Engineer: The chemical problem here is a mixed surface: the site on the ABM domain-containing protein from Chloroflexota sets greasy side chains among acids and arginines. A binder has to cover the grease without burying a charge badly. Both chains are numbered sequentially as shown, so the nanobody doesn't follow an antibody scheme.

Target: MGIRLVVSMQALPGKREVFIEESRQNAARVQNEKGCIEFKYLQDIEDPDNFILLENWADQESLELHWEGLRSRPPRSEEIRIMHGMERYEYTEGN

Starting nanobody: EVQLVESGGGLVQAGGSLRLSCVASGITLERHFLAWYRQPPGNERDWVATIFRTQIQYADSVKGRFTVSRDNAKNTLYLQMNSLEPEDTATYYCWDLMEPIWGQGTLVTVSS

Modelled complex:
């Protein structure tokens, strides 16, 4: 059972370029993790400080390994961005 | 020093109800993206529900039976479980996405 996460967030005033660069580096790293099918940041064309992170994980075990990895890293700073929401969708992925 | 402590689990007969609590320290729950998960014996953790401010989302398997609420004054997240079934037997966990930590969990056993 695959997992789709849709995470909405906003870069704080003056932090857009730092957020983009940090996010680019984060996506490059996470895309190589076990079970990561997609990990992509998208920018809102009408409000360039708003972003969506699309995550797609093969199973819950892979997502939990990803979360365990987050605990070994410094916490993400709320001085750069804030989260507005997250949606989770579970699905049966076709081959 | 962020901590999440689950409680309220126990043995209950099918059709019964339980209310789980998750008391937080070191964070303000109202500002965090929180979830309930459960782990049936010998299986992976299953997502149960997510709450962020007023936005709540439930897994299909519990929709209509389980209700999430938060008491900001007590910094406590609740899971009201009604119409319990044996397949709801699991260790239930409170989880914080923004500070990825797991509580110790609380065991719910639903007997037929």
């Amino acid at each position: 059972m695959g997992i789709r996460l849709v995470v909405s967030m906003q870069a704080l005033p003056g932090k857009r370029e730092v957020f983009i660069e940090e996010s680019r580096q984060n996506a490059a790293r996470v895309q190589n993790e076990k079970g990561c099918i997609e990990f992509k940041y998208l920018q809102d064309i009408e409000d360039p400080d708003n972003f969506i992170l699309l995550e797609n994980w093969a199973d819950q075990e892979s997502l939990e390994l990803h979360w365990e990895g987050l605990r070994s890293r410094p916490p993400r700073s709320e001085e750069i961005r804030i989260m507005h929401g997250m949606e989770r969708y579970e699905y049966t992925e076709g081959n | 020093e962020v901590q999440l402590v689950e409680s309220g689990g126990g043995l209950v007969q099918a059709g019964g109800s339980l209310r789980l609590s998750c008391v937080a320290s070191g964070i303000t729950l109202e500002r965090h993206f929180l979830a309930w998960y459960r782990q049936p014996p010998g299986n992976e953790r299953d997502w149960v529900a997510t709450i962020f401010r007023t936005q709540i989302q439930y897994a299909d398997s519990v929709k209509g039976r389980f209700t999430v609420s938060r008491d900001n004054a007590k910094n406590t997240l609740y899971l009201q479980m009604n119409s319990l079934e044996p397949e709801d037997t699991a260790t239930y966990y409170c989880w914080d996405l923004m500070e990825p930590i797991w509580g110790q969990g609380t065991l719910v056993t639903v007997s037929s």

What does the starting nanobody put against that surface?

Analyst: Structures and outcomes alike are computed, not measured; each verdict is a prediction that rests on how well a modelled interface scores. In the starting model, binder W95 and W102 cover target W67, binder P100 lies against target L70, and binder L97 meets target M83 and M86. Binder F33 and F52 sit along the target strand around G85. Among the polar contacts, binder R45 forms a salt bridge with target E64, and the binder Q57 side chain hydrogen-bonds to the backbone of target R88.

Engineer: Start in CDR2 with R53G. What happens to that mutant?

Analyst: It ranks worse, so the starting design remains the parent. R53 has no steady target contact to lose, yet the model can't place the mutant with confidence. The contacts don't explain this; glycine's extra flexibility may unsettle the loop.

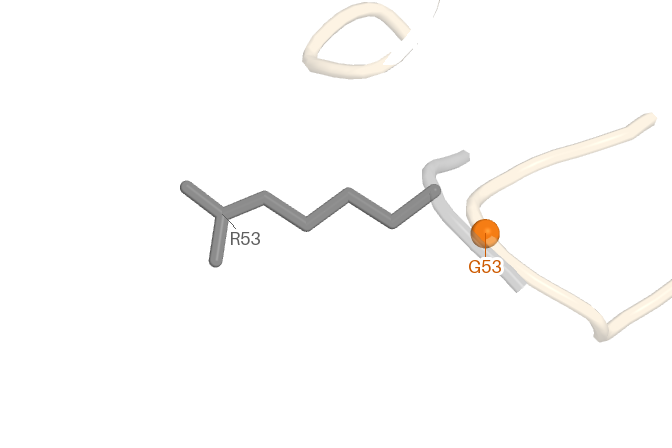
Close-up of R53G, with the old side chain gray and the new one orange; no target residue, which would be blue, is close enough to be drawn. Dashes in these pictures mark polar contacts in a single prediction; the description keeps to bonds found in a majority of the models.

Engineer: Next, a mutant with F33Y in CDR1 and both W95Y and L97S in CDR3.

Analyst: Predicted affinity decreases, and the parent stays. There, F33 touches target G85 and M86, W95 covers target W67, and L97 meets target M83 and M86. None of these contacts can be relied on in the mutant. All three mutations add a hydroxyl or trim greasy surface, which probably suits this patch poorly, but the trial can't say which one matters most.

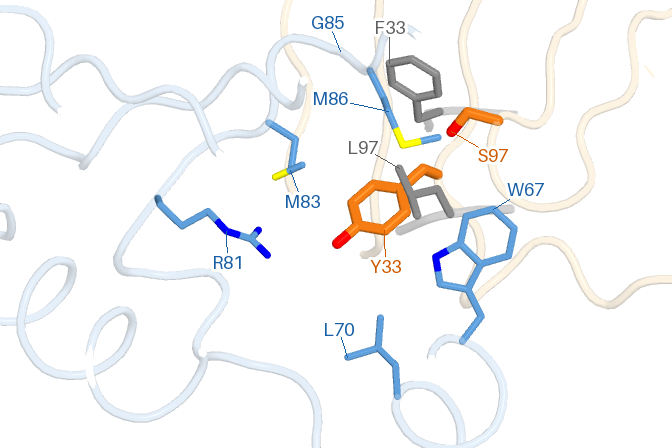
Close-up of F33Y and L97S, with target W67, L70, M83, G85 and M86 among the residues drawn.

Engineer: Now T28I in CDR1 with Q55K in CDR2.

Analyst: This mutant ranks better and becomes the parent, carrying I28 and K55 forward. The contacts offer little explanation: residue 28 has no steady target contact before or after, and residue 55 goes from grazing target H84, G85 and M86 to grazing H84 alone. One possibility is that lysine's positive charge suits a target face that carries several acids.

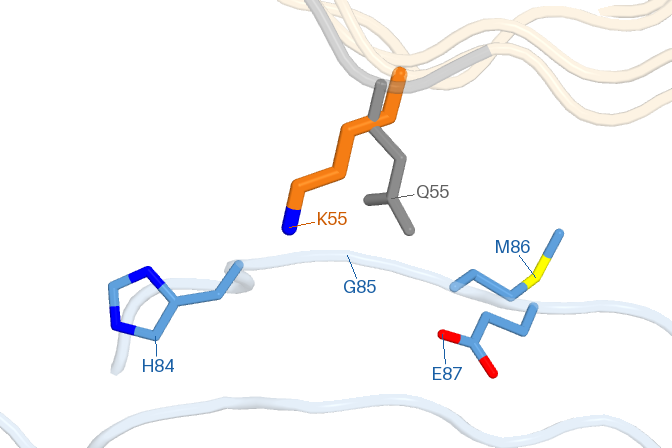
Close-up of Q55K beside target H84, G85, M86 and E87.

Engineer: On that parent, F33H in CDR1 and W95L in CDR3?

Analyst: It is less likely to bind, by the model, and the parent stands. Oddly, the contacts survive: H33 still lies against target M83, G85 and M86, as F33 does, and L95 still reaches target W67. What changes is their quality, perhaps because histidine is more polar than phenylalanine and leucine offers target W67 no aromatic ring. The two effects can't be separated.

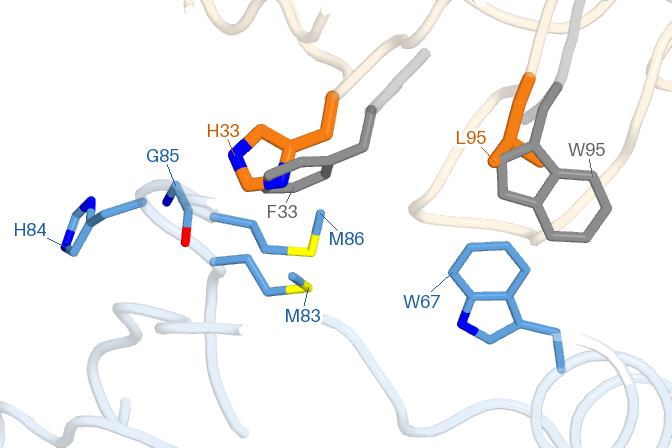
Close-up of F33H and W95L, with target W67, M83, H84, G85 and M86.

Engineer: Then F33W in CDR1, Q57G in CDR2 and E99D in CDR3, together.

Analyst: The mutant ranks far worse, and the parent is kept. The model finds no dependable docking for it. In the parent, the Q57 side chain hydrogen-bonds to the backbone of target R88 and rests against that residue, while E99 only grazes target R71. Glycine has no side chain with which to do Q57's job, a likely part of the loss, though tryptophan's extra bulk at 33 may also contribute.

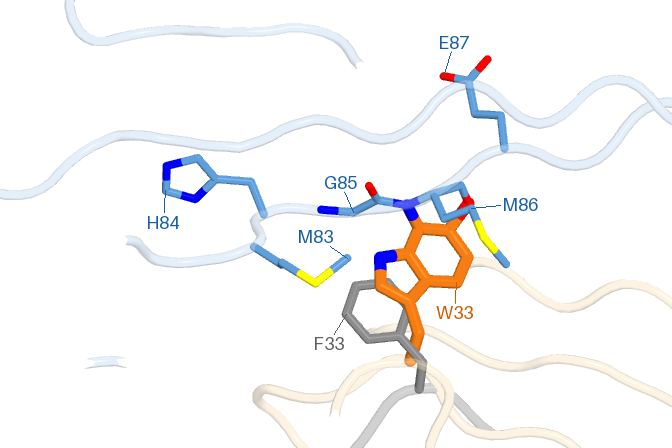
Close-up of F33W near target M83, H84, G85, M86 and E87.

Engineer: Two neighbours in CDR3: E99D and P100W.

Analyst: Predicted affinity drops sharply, so nothing carries over. P100 in the parent nestles against target W67, L70 and R71, and E99 lightly touches target R71. With both mutations, the predicted interface can't be trusted. Tryptophan is much larger than proline and may simply be too big for this spot, but E99D came along with it.

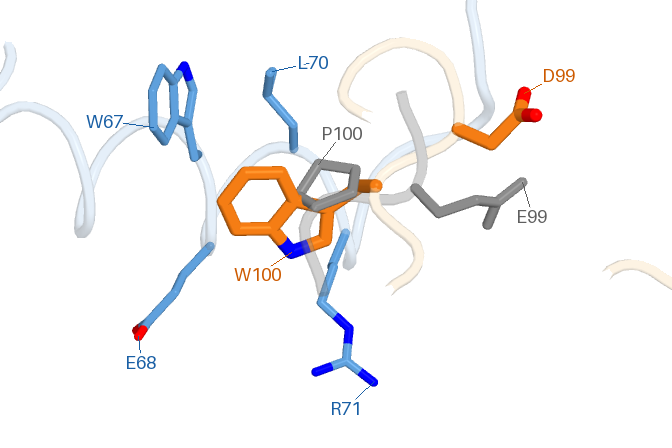
Close-up of P100W and E99D, with target W67, E68, L70 and R71.

Engineer: What about F33Q in CDR1, T50Y in CDR2 and I101E in CDR3?

Analyst: The combination is predicted to impair binding badly, and the parent is unchanged. F33 gives up its greasy contact with target M83, G85 and M86, while T50 and I101 had made only light contact, with target M86 and R71 respectively. No reliable pose replaces them. Polar glutamine is probably a poor partner for the two methionines, though the blame can't be assigned to it alone.

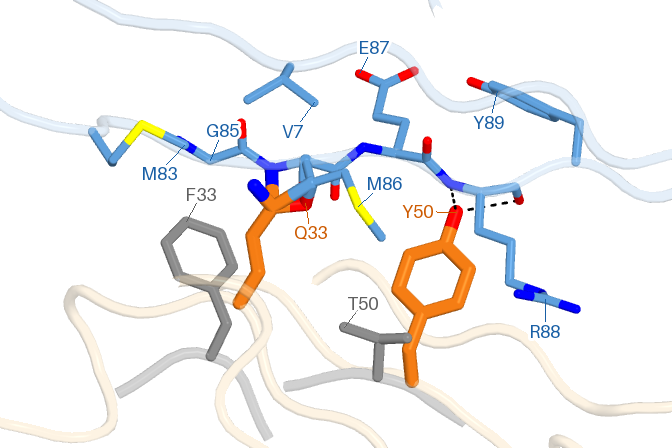
Close-up of F33Q and T50Y, with target M83, G85, M86, E87 and R88 among the residues drawn.

Engineer: Try Q57R in CDR2 with L97N and I101P in CDR3.

Analyst: Far worse again, by the model's ranking, and the parent holds. Q57 loses its side-chain hydrogen bond to the backbone of target R88, L97 its packing on target W67 and M86, and I101 its light touch on target R71. Arginine at 57 would put like charge near target R88, a plausible problem, but three mutations changed at once.

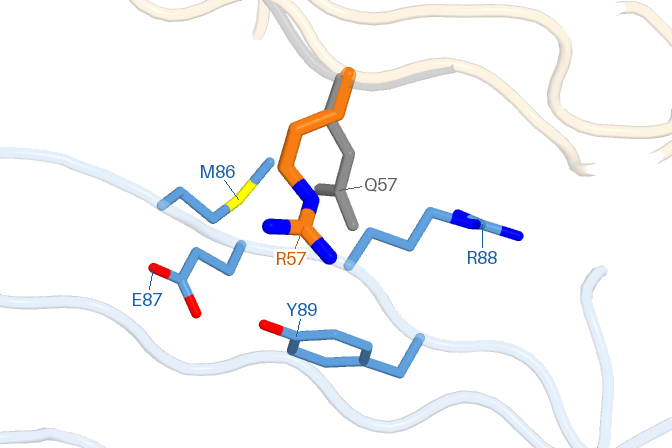
Close-up of Q57R laid onto the parent's pose, with target M86, E87, R88 and Y89.

Engineer: A smaller pair in CDR3, P100A and I101T?

Analyst: This one ranks lower, and the parent remains. Here the model does keep a pose. A100's backbone hydrogen-bonds to target R71, but the packing that P100 had on target W67, L70 and R71 is gone. T101 grazes target R71 much as I101 did. Alanine is probably too small to fill the space, and the backbone bond doesn't make up for it.

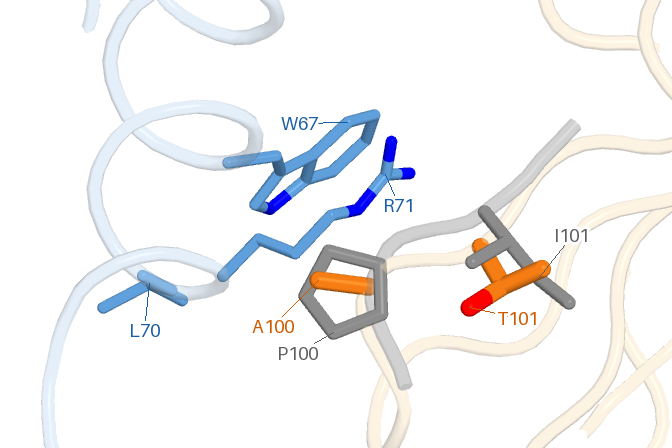
Close-up of P100A and I101T, with target W67, L70 and R71.

Engineer: Now R31L in CDR1, plus E99A and P100L in CDR3.

Analyst: The mutant is predicted to improve binding and becomes the parent, so L31, A99 and L100 are carried forward. L100 covers the same target W67, L70 and R71 as P100 did, and its backbone also hydrogen-bonds to target R71. Leucine's greasy side chain is a likely help there. Residue 31 has no steady target contact either way, and residue 99 only brushes target R71, so their shares are unknown.

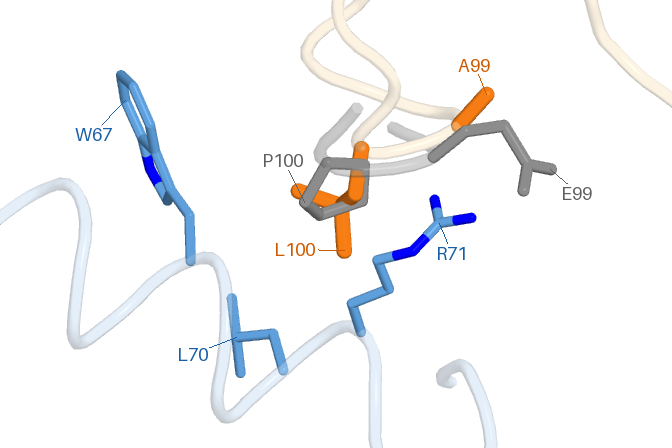
Close-up of P100L and E99A, with target W67, L70 and R71.

Engineer: With that parent, F52Y in CDR2 and both L100R and I101D in CDR3.

Analyst: It ranks far worse, leaving the parent in place. The parent's F52 lies on target H84, L100 covers target W67 and L70, and I101 packs against target R71. The mutant has no credible arrangement to compare. Charge in place of leucine, beside a tryptophan and a leucine, is the likeliest trouble, though the other two mutations may add to it.

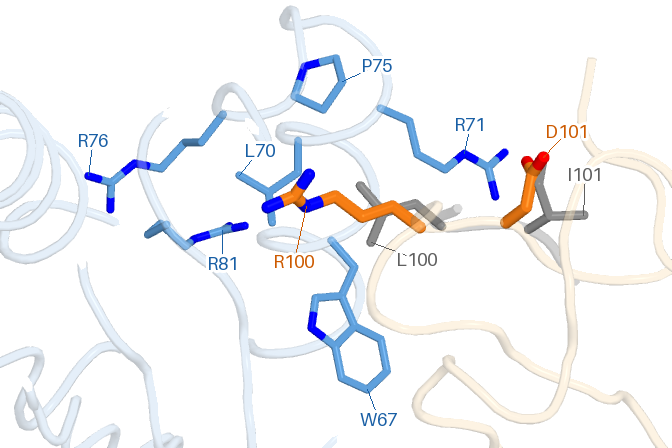
Close-up of L100R and I101D, with target W67, L70, R71, P75 and R76 among the residues drawn.

Engineer: L100A in CDR3, by itself?

Analyst: Predicted affinity falls by a large margin, and the parent stays. With a single mutation, the loss belongs to it. L100's packing on target W67, L70 and R71 and its backbone hydrogen bond to target R71 are no longer confidently modelled. Alanine is greasy too, so size is the probable issue.

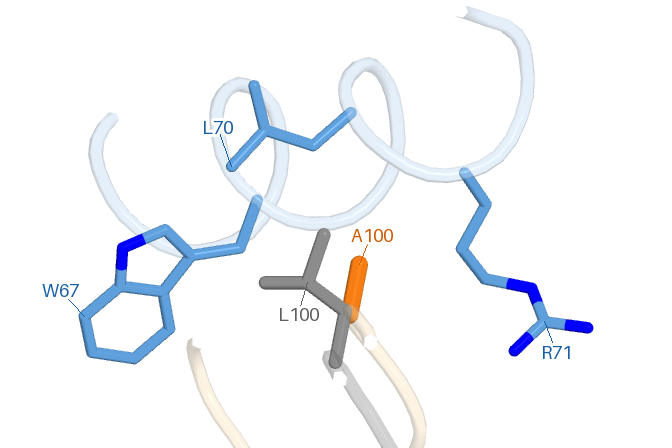
Close-up of L100A, with target W67, L70 and R71.

Engineer: R53G in CDR2 again, this time on the current parent.

Analyst: Worse once more, so R53 is retained. The model does settle on a pose this time, yet residue 53 has no steady target contact before or after. The contacts still don't say why arginine is preferred; a looser loop remains a guess.

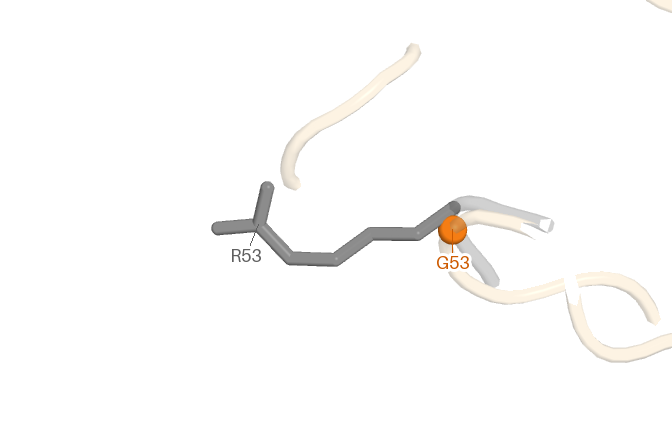
Close-up of R53G in the newer parent, with no target residue close enough to be drawn.

Engineer: And L97R alone, in CDR3?

Analyst: It ranks better, and R97 joins the parent. The contact partners don't change: like L97, R97 lies against target W67 and M86. The contacts therefore don't show where the gain comes from. Arginine's long chain may cover the greasy surface while its charge stays in water, something short polar side chains can't do.

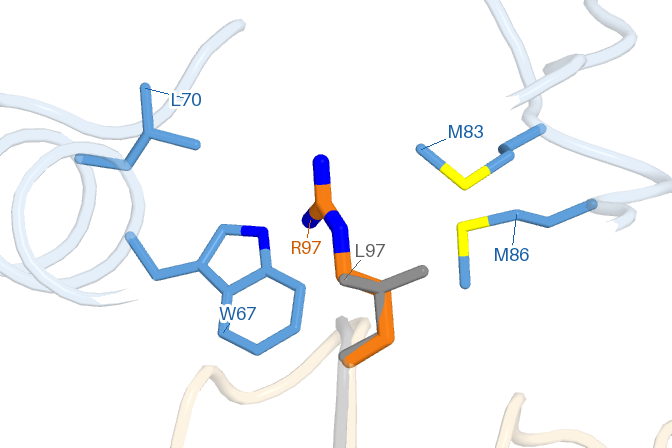
Close-up of L97R, with target W67, L70, M83 and M86.

Engineer: F52Y in CDR2 with L100E in CDR3.

Analyst: The mutant is much less likely to bind, by the model, and the parent survives. F52's contact with target H84 and L100's with target W67, L70 and R71 both lose their confident placement. Glutamate might have been hoped to pair with target R71, but a charge facing target W67 and L70 probably costs more. F52Y may share the blame.

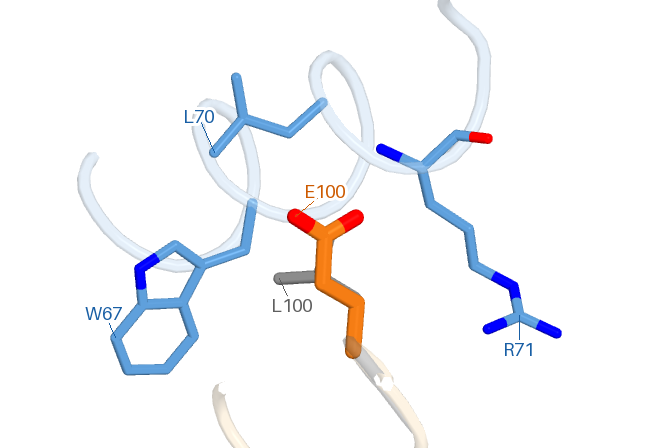
Close-up of L100E laid onto the parent's pose, with target W67, L70 and R71.

Engineer: F33M in CDR1, with W95F and L100D in CDR3?

Analyst: Another steep predicted loss, and no change of parent. F33 had packed along target M83, H84, G85 and M86, W95 on target W67, and L100 on target W67, L70 and R71; none of that is dependable now. Aspartate, both short and charged, is the most suspect of the three, but the trial doesn't isolate it.

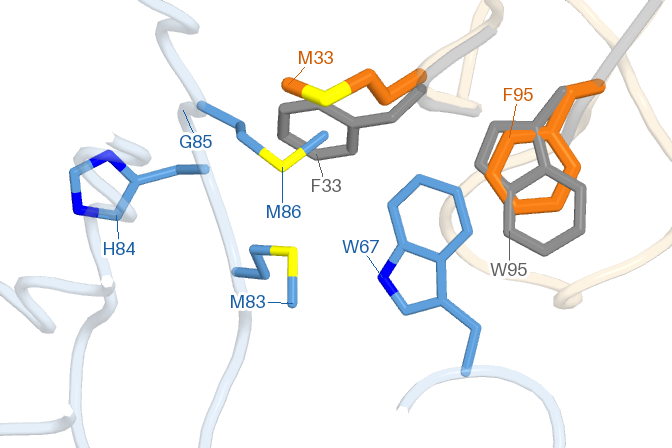
Close-up of F33M and W95F laid onto the parent's pose, with target W67, M83, H84, G85 and M86.

Engineer: Next, F33I in CDR1 with F52W and K55R in CDR2.

Analyst: This mutant ranks higher and becomes the parent, with I33, W52 and R55 carried forward. I33 keeps all of F33's contacts, on target M83, H84, G85 and M86. W52 trades target H84 for G85, M86 and E87, while R53 now meets target H84 and R97 also reaches M83. There are costs: K55's salt bridge with target E87 disappears, and binder E44 and W47 lose some contacts. The wider aromatic surface of W52 is a reasonable explanation, but the three mutations weren't separated.

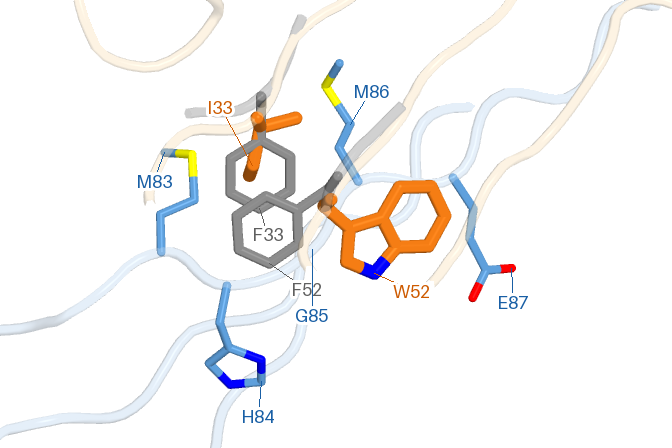
Close-up of F33I and F52W, with target M83, H84, G85, M86 and E87.

Engineer: Finally, W52Q in CDR2 and W95Y in CDR3.

Analyst: It ranks far worse, so the parent stands. W52's packing on target G85, M86 and E87 and W95's on target W67 both lose any confident placement. Each mutation gives up greasy aromatic surface, the probable reason, though their separate costs are unknown.

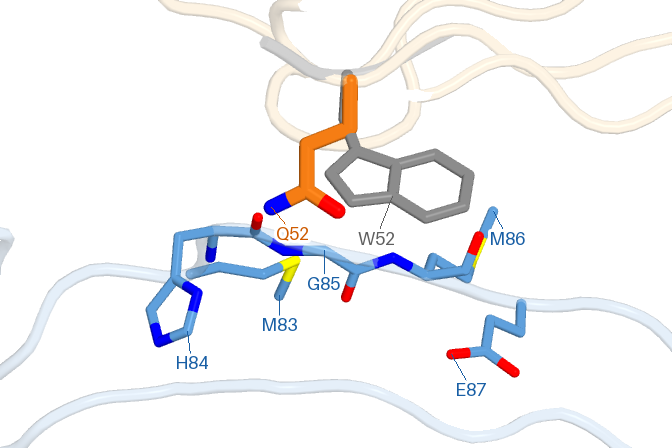
Close-up of W52Q laid onto the parent's pose, with target M83, H84, G85, M86 and E87.

Engineer: So which design ends up best, and what does it carry?

Analyst: The parent left standing, which ranks far better than the start and has a confidently predicted interface. It carries T28I, R31L, F33I, F52W, Q55R, L97R, E99A and P100L.

Final nanobody: EVQLVESGGGLVQAGGSLRLSCVASGIILELHILAWYRQPPGNERDWVATIWRTRIQYADSVKGRFTVSRDNAKNTLYLQMNSLEPEDTATYYCWDRMALIWGQGTLVTVSS

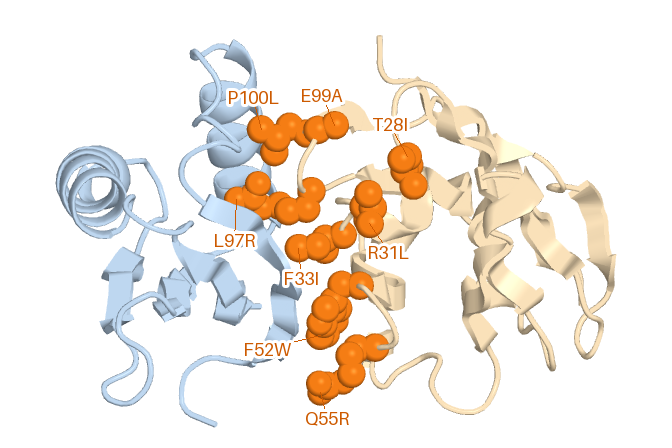
The whole final complex, with the target pale blue, the binder pale orange and the side chains that differ from the start shown as orange spheres.

Engineer: What does this target want from a binder, then?

Analyst: The predictions favor a greasy core with charge kept to its edges. Position 100 is the clearest case: it wants a mid-sized greasy side chain against target W67, L70 and R71. Leucine does well, alanine alone fails, and the mutants with tryptophan or a charge there also fail, even an acid near target R71. Position 95 is best left as tryptophan over target W67; every mutant that replaces it ranks lower, though always alongside other mutations.

Along the target strand from M83 to E87, the predictions favor isoleucine at 33 and tryptophan at 52, a pair that arrived together with K55R. Polar replacements at either position appear only in losing mutants, but so do tryptophan and methionine at 33, so grease alone isn't enough. At 97, a long arginine beats leucine in a clean comparison, while serine and asparagine appear only in losing combinations.

Among the polar positions, keep Q57 for its side-chain hydrogen bond to the backbone of target R88, and keep R53, whose loss to glycine hurts twice for reasons the contacts don't reveal. Keep I101 beside target R71 too, since no mutant that changes it ranks better. A positive charge at 55 appears in both winning mutants that alter that position, but its own contribution is untested. Above all, avoid shrinking or charging position 100, and avoid giving up the tryptophans that cover the greasy patches.